A binder for this site on a GGDEF domain-containing protein from Lactobacillaceae has to cover leucine, proline and aromatic side chains while accommodating the charged residues and exposed backbone beside them. Burying nonpolar surface is generally favorable, but burying a polar group without a partner carries a cost.

Target sequence: MKVLFPMSIRNKLNLSMMMFDIDHFKQVNDTYGHLAGDLVLQRAVTETQKVINNNDPNVKLYRTGGEEFNIVFPGYDLPSTEPIVRQIFTALNSLNIQDGKNQIKITISVGVSSLAVTDKSPDDFYNRVDGNLYHSKKNGRMQITAQ

Starting design, an 84-residue minibinder: DNAFFDIYSIASRRELRREVEKQFGPDAAEQLVRILDSFAVNSPNMSEEDYEFVVELLEFIFEKARKNNRSSRRSRRRRRRLSQ

Structure prediction before any mutation:
Amino acid sequence: MKVLFPMSIRNKLNLSMMMFDIDHFKQVNDTYGHLAGDLVLQRAVTETQKVINNNDPNVKLYRTGGEEFNIVFPGYDLPSTEPIVRQIFTALNSLNIQDGKNQIKITISVGVSSLAVTDKSPDDFYNRVDGNLYHSKKNGRMQITAQ
Amino acid sequence: DNAFFDIYSIASRRELRREVEKQFGPDAAEQLVRILDSFAVNSPNMSEEDYEFVVELLEFIFEKARKNNRSSRRSRRRRRRLSQ
């Protein structure tokens, strides 16, 4: 991969990112098996995409890890991002996932930030959002850290 | 004066699209173009540096999504995510 990181401080560009993990996803796999875990991942994608499509189809969802997801909000500052983040949070935390006779419930932990004038590279921005996600997990999961 | 933005016209986007398509596949290339077009509508005063930052961020995300493909599963344990 060829990577270029121009170092520039410019006027603030409106760009936000949400990162979320499914809480205790290993426990879902251990309790219900890996096919159930795959169903949980599939439902998380489907429900998140529904919220996105109902709000702004220019918002883009990526799966960046086994149970980790990234959402890019072009043109959004932090206040304008918040309603969509909360809709996704509510939708996923209220899911009942049927796997045969089992009802599987999940929660998610969330990190959110907006691009700052002090960000020198994509790593700065990505790492702040990842740090916010980590903070949510460390402080009891099933919560949003947005800063 | 937006001479740099004019350089990032159809020709420049076509070359960038081909590079992303080669490395990350056609779906990633299409997503890149759509996101850049969204910025052109919503942020018409976007500088060349802002444009390059967005491209680099998206390539960074595409690389992470590509490495999530488990065909190279033994190259490295994903210690950071599993230890959380």

All structures and outcomes here are computed, not measured. The binder meets the target mainly through its third and fourth helices. Helix 3 lies against the target's Leu13, Leu15, Lys60 and Pro74, while helix 4 runs from Pro122, Phe125 and Tyr126 to Tyr62 and the loop at Thr64. Every mutation is in the binder, and each variant is built on the running best and compared with it.

## Variant 1: Glu59Asp

Glu59Asp shortens an acidic residue in helix 4 that has no stable contact with the target. The variant scores below the starting design and has no reliable docked position. Contacts do not explain this, though aspartate's weaker tendency to form helices may contribute.

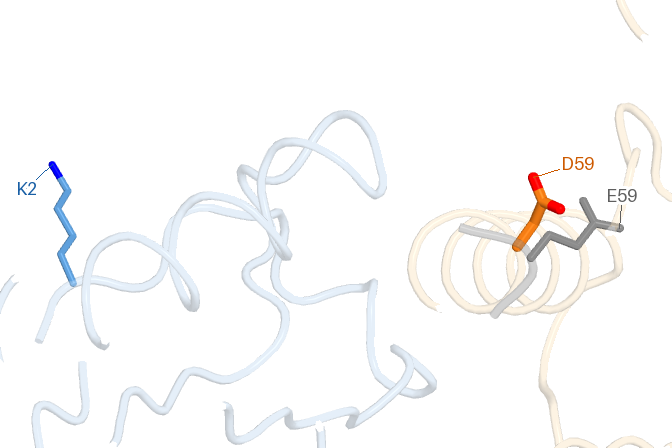
Glu59Asp with the target's Lys2, showing the old side chain in gray, the new one in orange and the target in blue. Throughout, dashed lines are the polar contacts of just the one model drawn; the discussion ignores those that don't recur across predictions.

## Variant 2: Leu57Ser and Ile61Ala

In helix 4, Leu57 rests on the target's Pro122 and Phe125, and Ile61 on its Tyr62. With Leu57Ser and Ile61Ala, the design is less likely to bind, by the model. It cannot be placed with confidence, probably because the smaller side chains give up nonpolar packing, although their effects cannot be separated.

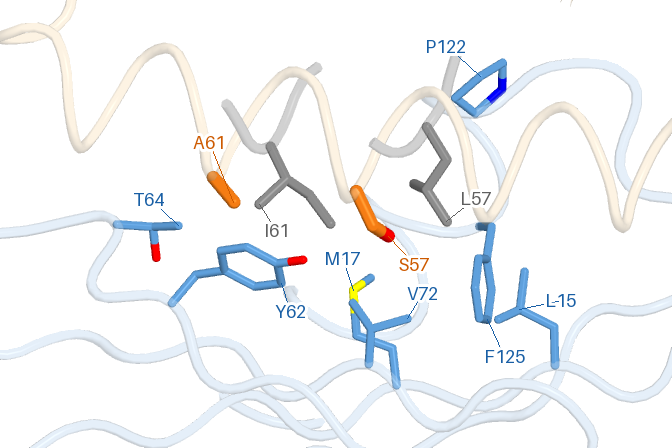
Leu57Ser and Ile61Ala laid onto the earlier pose, with target residues including Tyr62, Pro122 and Phe125.

## Variant 3: Arg78Ser

Arg78Ser removes a positive charge far along helix 4, where the arginine makes no lasting target contact. The prediction is essentially unchanged. Serine makes none either, suggesting that this position lies outside the interface. The starting design remains the running best.

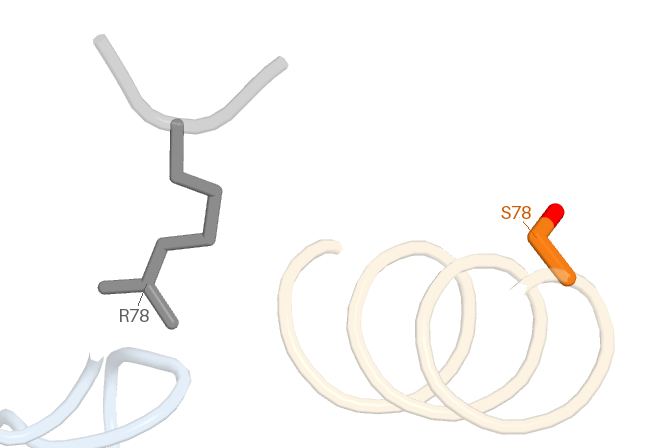
Arg78Ser, with the old binder laid onto the new pose and no target residue near enough to draw.

## Variant 4: Ser47Leu and Arg78Lys

Ser47Leu changes a loop residue that grazes the target's Arg10, and Arg78Lys swaps one non-contacting base for another. The variant scores level with the running best and is not kept. The binder shifts on the target, but Leu47 still only grazes Arg10 and Lys78 finds no steady partner.

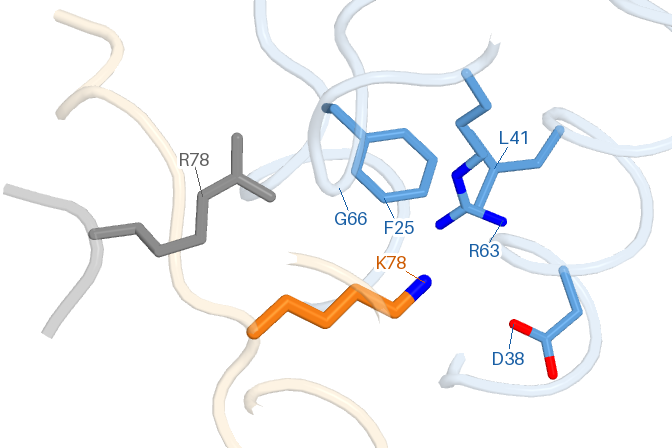
Arg78Lys, with the old binder laid onto the new pose, and target residues including Phe25, Asp38 and Arg63.

## Variant 5: Ser38Ala

Ser38Ala takes the hydroxyl off a helix 3 residue that sits against the target's Asn58. The modelled interface improves, and this becomes the running best. Ala38 keeps that contact and adds the target's Pro74. A methyl group probably suits the nonpolar proline ring better, and alanine also favors a helix.

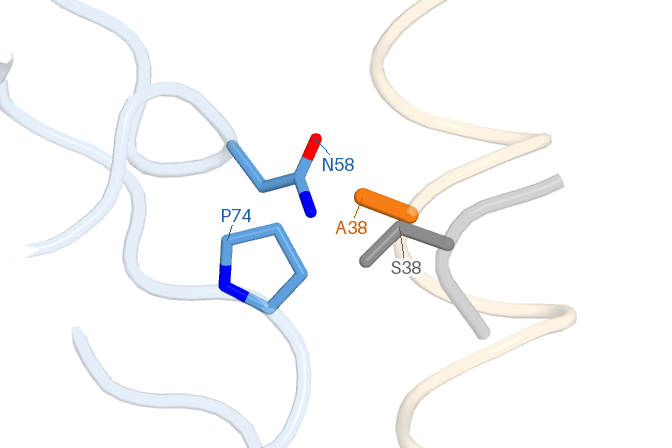
Ser38Ala with the target's Asn58 and Pro74.

## Variant 6: Met46Tyr and Phe62Val

Met46Tyr alters a loop residue lying on the target's Leu13, and Phe62Val a helix 4 residue lying on the target's Tyr62. The pair comes out far behind in the prediction, with no dependable binding arrangement. A rigid ring may fit poorly where flexible methionine sat, or valine may be too short to replace phenylalanine.

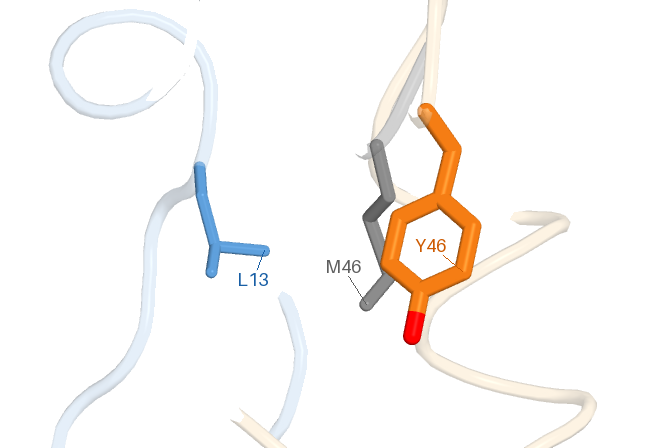
Met46Tyr with the target's Leu13.

## Variant 7: Arg34Gln and Glu56Gly

Arg34 in helix 3 holds its positive charge close to the target's Lys60, while Glu56 in helix 4 leans on the target's Pro122. Arg34Gln with Glu56Gly is much more likely to bind, by the model, and both are carried forward.

Gln34 and Gly56 only brush those same partners. Elsewhere, the binder's Asn42 gains hydrogen bonds to the target's Asp56 and Asn58 and contact with Pro74. Relief of repulsion from Lys60 is a plausible reason, but removing the glutamate could also help, and neither change is tested alone.

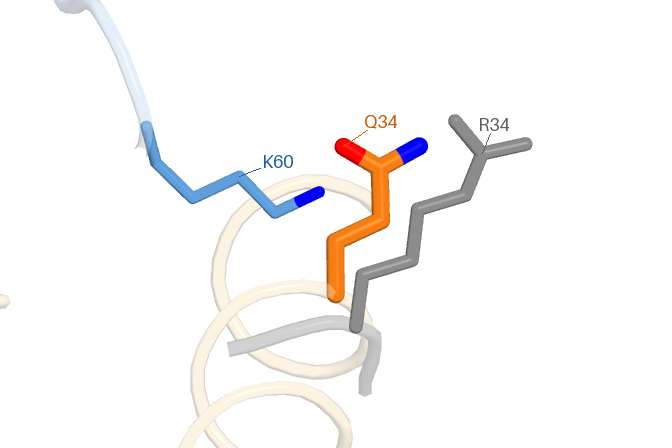
Arg34Gln with the target's Lys60.

## Variant 8: Gln34Asn and Lys64Asp

Gln34Asn shortens the amide that brushes the target's Lys60, and Lys64Asp reverses the charge of a helix 4 residue lying against the target's Tyr126. The modelled interface deteriorates. Asn34 still brushes Lys60, and Asp64 keeps its contact and even hydrogen bonds to Tyr126. The contacts offer no clear cause, and an added hydrogen bond evidently does not guarantee a better prediction.

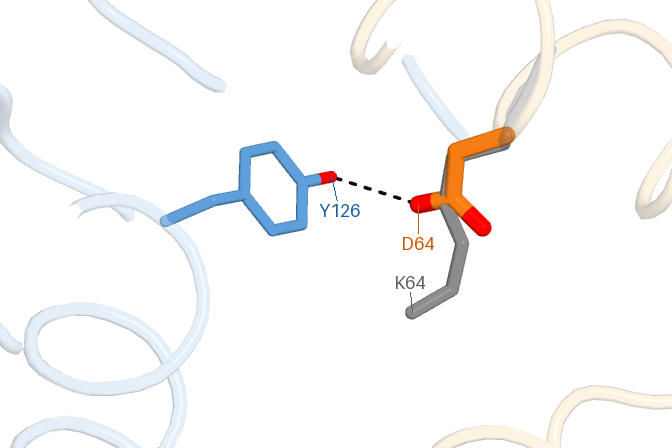
Lys64Asp with the target's Tyr126.

## Variant 9: Gly56Arg and Leu58Val

Gly56Arg puts a long side chain where glycine skims the target's Pro122, and Leu58Val trims a residue touching the target's Tyr62. The prediction holds about steady, so neither is kept. Arg56 settles on Pro122, but Val58 loses its contact and the binder's Phe53 leaves the target's Leu15. Gains and losses may cancel.

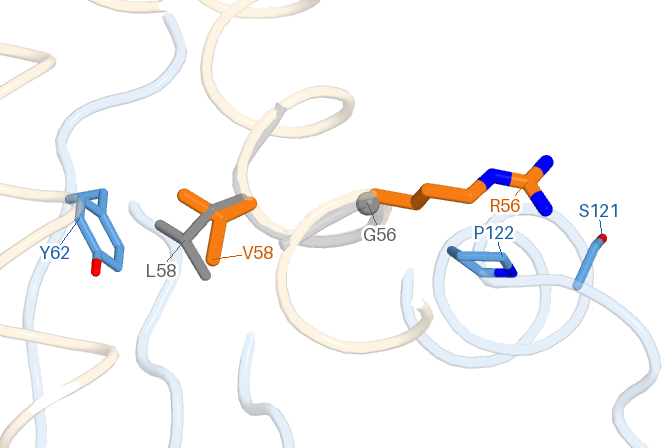
Gly56Arg and Leu58Val with the target's Tyr62, Ser121 and Pro122.

## Variant 10: Asn68Leu

Asn68Leu replaces a helix 4 amide that hydrogen bonds to the backbone of the target's Thr64. This variant scores far below the running best. Leu68 touches the target's Arg63 and Gly65, but its side chain cannot hydrogen bond, so it probably suits this exposed backbone poorly.

Helix 3 is affected too. Gln34 gains a hydrogen bond to the target's Lys60, while Asn42 loses both of its bonds and Ile35 leaves the target's Val72.

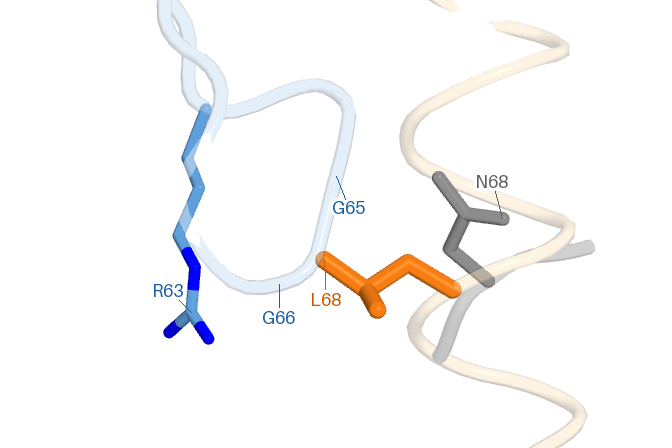
Asn68Leu, with the old binder laid onto the new pose, and the target's Arg63, Gly65 and Gly66.

## Variant 11: Ser47Tyr and Glu49Tyr

Ser47Tyr and Glu49Tyr both lie near the target's Arg10, which Ser47 grazes and Glu49, in helix 4, holds in a salt bridge. The design is much less likely to bind, by the model, and its placement is uncertain. Losing the charge pair is a likely cause, though two bulky rings may also crowd this edge.

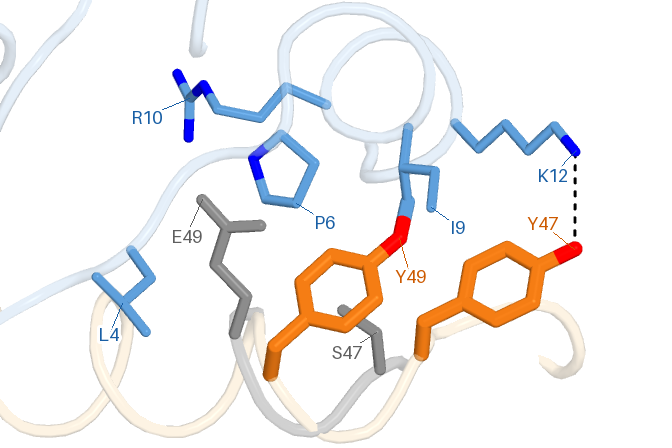
Ser47Tyr and Glu49Tyr with target residues including Ile9, Arg10 and Lys12.

## Variant 12: Phe39Arg

Phe39Arg changes the helix 3 residue that covers the target's Leu13, Leu15, Val72 and Pro74. The modelled interface deteriorates sharply, and no convincing docked arrangement remains. All four partners are nonpolar, so arginine would presumably have to bury its charge with nothing to balance it.

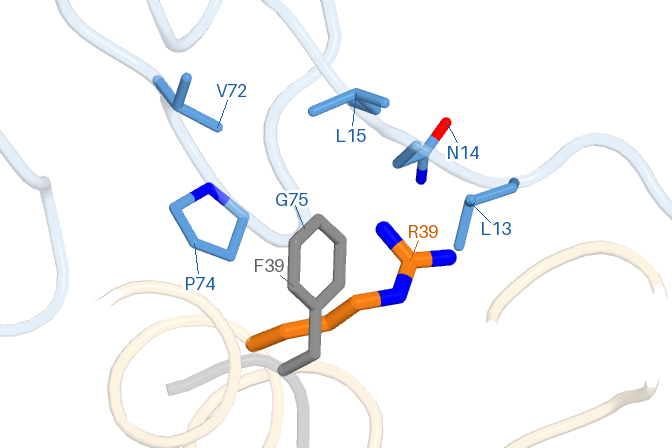
Phe39Arg laid onto the earlier pose, with target residues including Leu13, Leu15, Val72 and Pro74.

## Variant 13: Val41Leu and Lys64Gln

Val41Leu enlarges a helix 3 residue in faint contact with the target's Asn58, and Lys64Gln neutralizes the lysine on the target's Tyr126. Together they come out behind in the prediction. Leu41 has no steady partner, while Gln64 stays on Tyr126. Both variants lacking Lys64 so far fall behind, hinting that lysine is preferred, but each carries a second mutation.

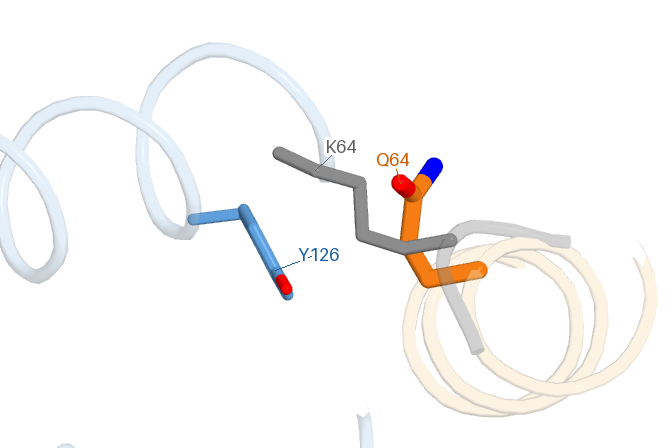
Lys64Gln with the target's Tyr126.

## Variant 14: Phe39Leu and Ala65Asn

Phe39Leu puts a smaller nonpolar residue on the patch around the target's Leu13 and Pro74. Ala65Asn adds an amide in helix 4, where alanine touches the target's Thr64. The variant scores above the running best and takes its place.

Leu39 keeps Leu13 and Pro74 but gives up Leu15 and Val72, and Asn65 hydrogen bonds to the backbone of the target's Arg63. The binder's Gln31 and Gln34 gain hydrogen bonds to the target's Tyr62 and Lys60, respectively, while Asn42 loses its bonds and Ile35 leaves Val72. The backbone bond may help, or leucine may let helix 3 settle differently; the credit belongs to the pair.

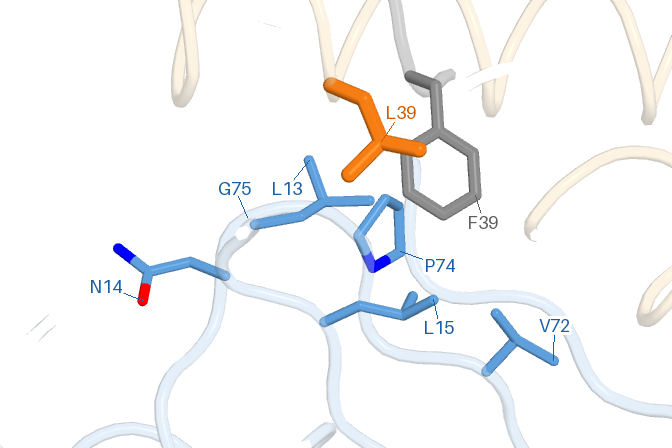
Phe39Leu with target residues including Leu13, Leu15, Val72 and Pro74.

## Variant 15: Phe53Trp and Asn68Leu

Phe53Trp enlarges the helix 4 ring nestled among the target's Leu115, Asp119, Ser121, Pro122 and Phe125. Asn68Leu replaces an amide now resting on the target's Arg63, Thr64 and Gly65. By the model, the combination is less likely to bind.

Trp53 gains Lys120 but loses Phe125, Leu68 loses Thr64, and the binder's Leu57 comes off Pro122. Asn68Leu was unfavorable alone, so this result cannot be pinned on tryptophan.

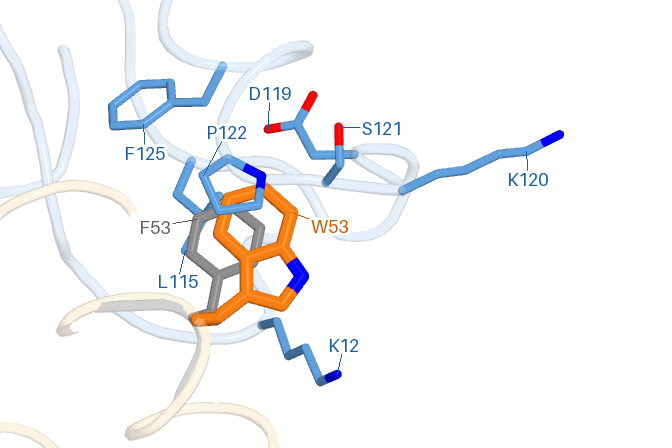
Phe53Trp with target residues including Leu115, Lys120, Pro122 and Phe125.

## Variant 16: Glu52Gln and Phe53Trp

Glu52Gln neutralizes a helix 4 residue with no regular target contact, while Phe53Trp again enlarges the ring beside the target's Leu115 and Pro122. The variant scores below the running best. Gln52 stays clear of the target, and Trp53 keeps Phe125 but loses Asp119. Suspicion falls on tryptophan, though the lost charge could matter.

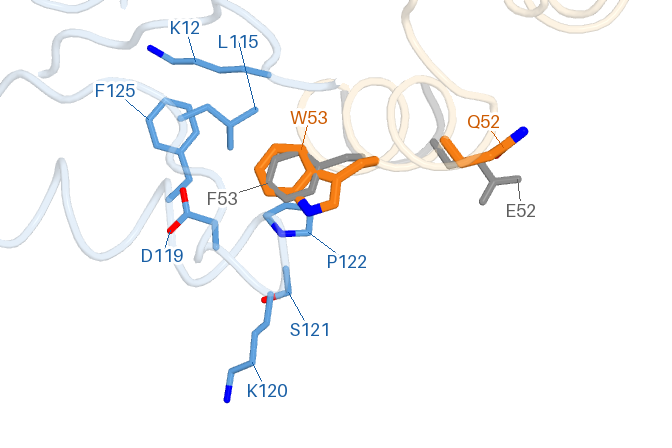
Glu52Gln and Phe53Trp with target residues including Leu115, Asp119 and Pro122.

## Variant 17: Phe53Trp

Here Phe53Trp is the only change, at the ring spanning the target's Leu115 to Phe125. It comes out behind in the prediction. Trp53 again loses Asp119 and gains no partner. The substitution is therefore unfavorable by itself in the model, probably because the larger indole fits this recess less well.

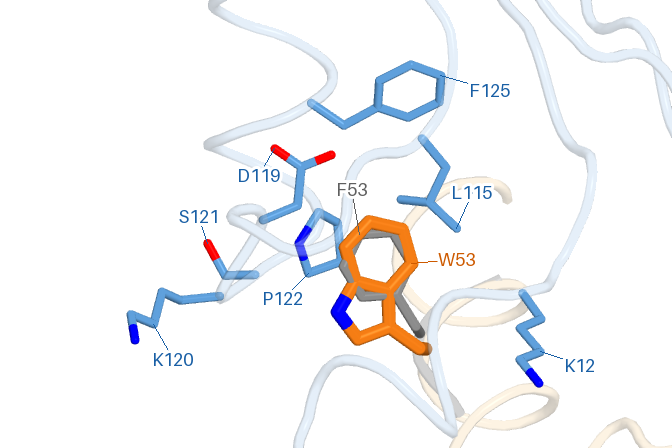
Phe53Trp with target residues including Leu115, Asp119, Pro122 and Phe125.

## Variant 18: Lys64Tyr

Lys64Tyr places a ring where lysine lies against the target's Thr64 and Tyr126. The modelled interface deteriorates markedly. Tyr64 touches the same residues, so the contacts leave the drop unexplained. Given the aspartate and glutamine variants, lysine's positive charge, perhaps with its flexible reach, appears to matter.

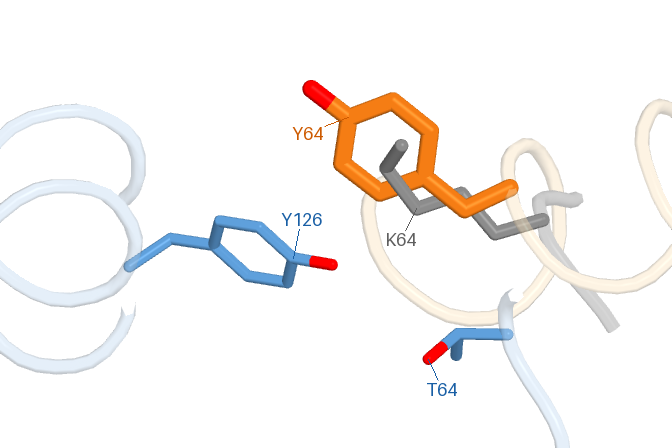
Lys64Tyr with the target's Thr64 and Tyr126.

## Variant 19: Asn42His

Asn42His changes a helix 3 residue that now rests on the target's Gly75. The variant scores about even with the running best and is not kept. His42 makes the same contact, suggesting room for either polar side chain.

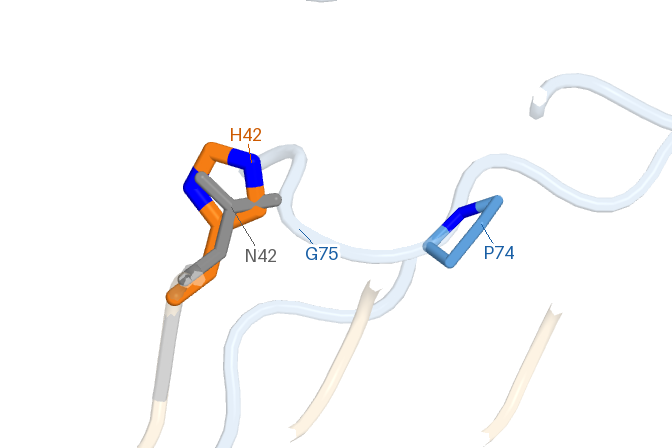
Asn42His with the target's Pro74 and Gly75.

## What this target asks of a binder

The best design overall is variant 14, which carries Arg34Gln, Ser38Ala, Phe39Leu, Glu56Gly and Ala65Asn. It comes out far ahead of the starting design in the prediction, with a confidently modelled interface.

Final sequence: DNAFFDIYSIASRRELRREVEKQFGPDAAEQLVQILDALAVNSPNMSEEDYEFVVGLLEFIFEKNRKNNRSSRRSRRRRRRLSQ

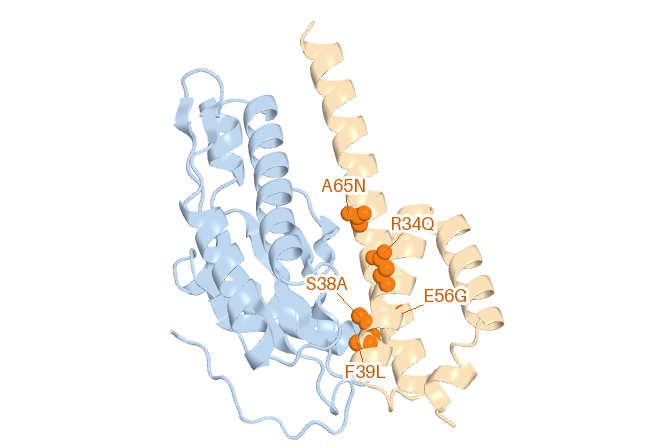
The final complex, with the target in pale blue, the binder in pale orange and side chains that differ from the start as orange spheres.

The predictions favor a nonpolar center. In helix 3, Ile35, Ala38 and Leu39 cover the target's Pro74, with Leu39 and the loop's Met46 on its Leu13. In helix 4, Phe53 and Leu57 meet the target's Pro122 and Phe125, Phe60 meets its Tyr126, and Ile61 and Phe62 meet its Tyr62. Position 39 does well with phenylalanine or leucine, and position 53 prefers phenylalanine to tryptophan.

Around that center, the predictions favor polar side chains: neutral glutamines at binder positions 31 and 34 facing the target's Tyr62 and Lys60, asparagines at 65 and 68 along the target's Arg63 to Gly65, and lysine at 64 beside its Tyr126. Positions 42, 56 and 78 appear more tolerant.

The clearest changes to avoid are arginine at 39, tyrosine at 64 and leucine at 68, and even the small step to aspartate at 59 is unfavorable. Paired mutations also caution against shrinking the nonpolar residues of helix 4, placing a positive charge near the target's Lys60, or giving up Glu49 near its Arg10.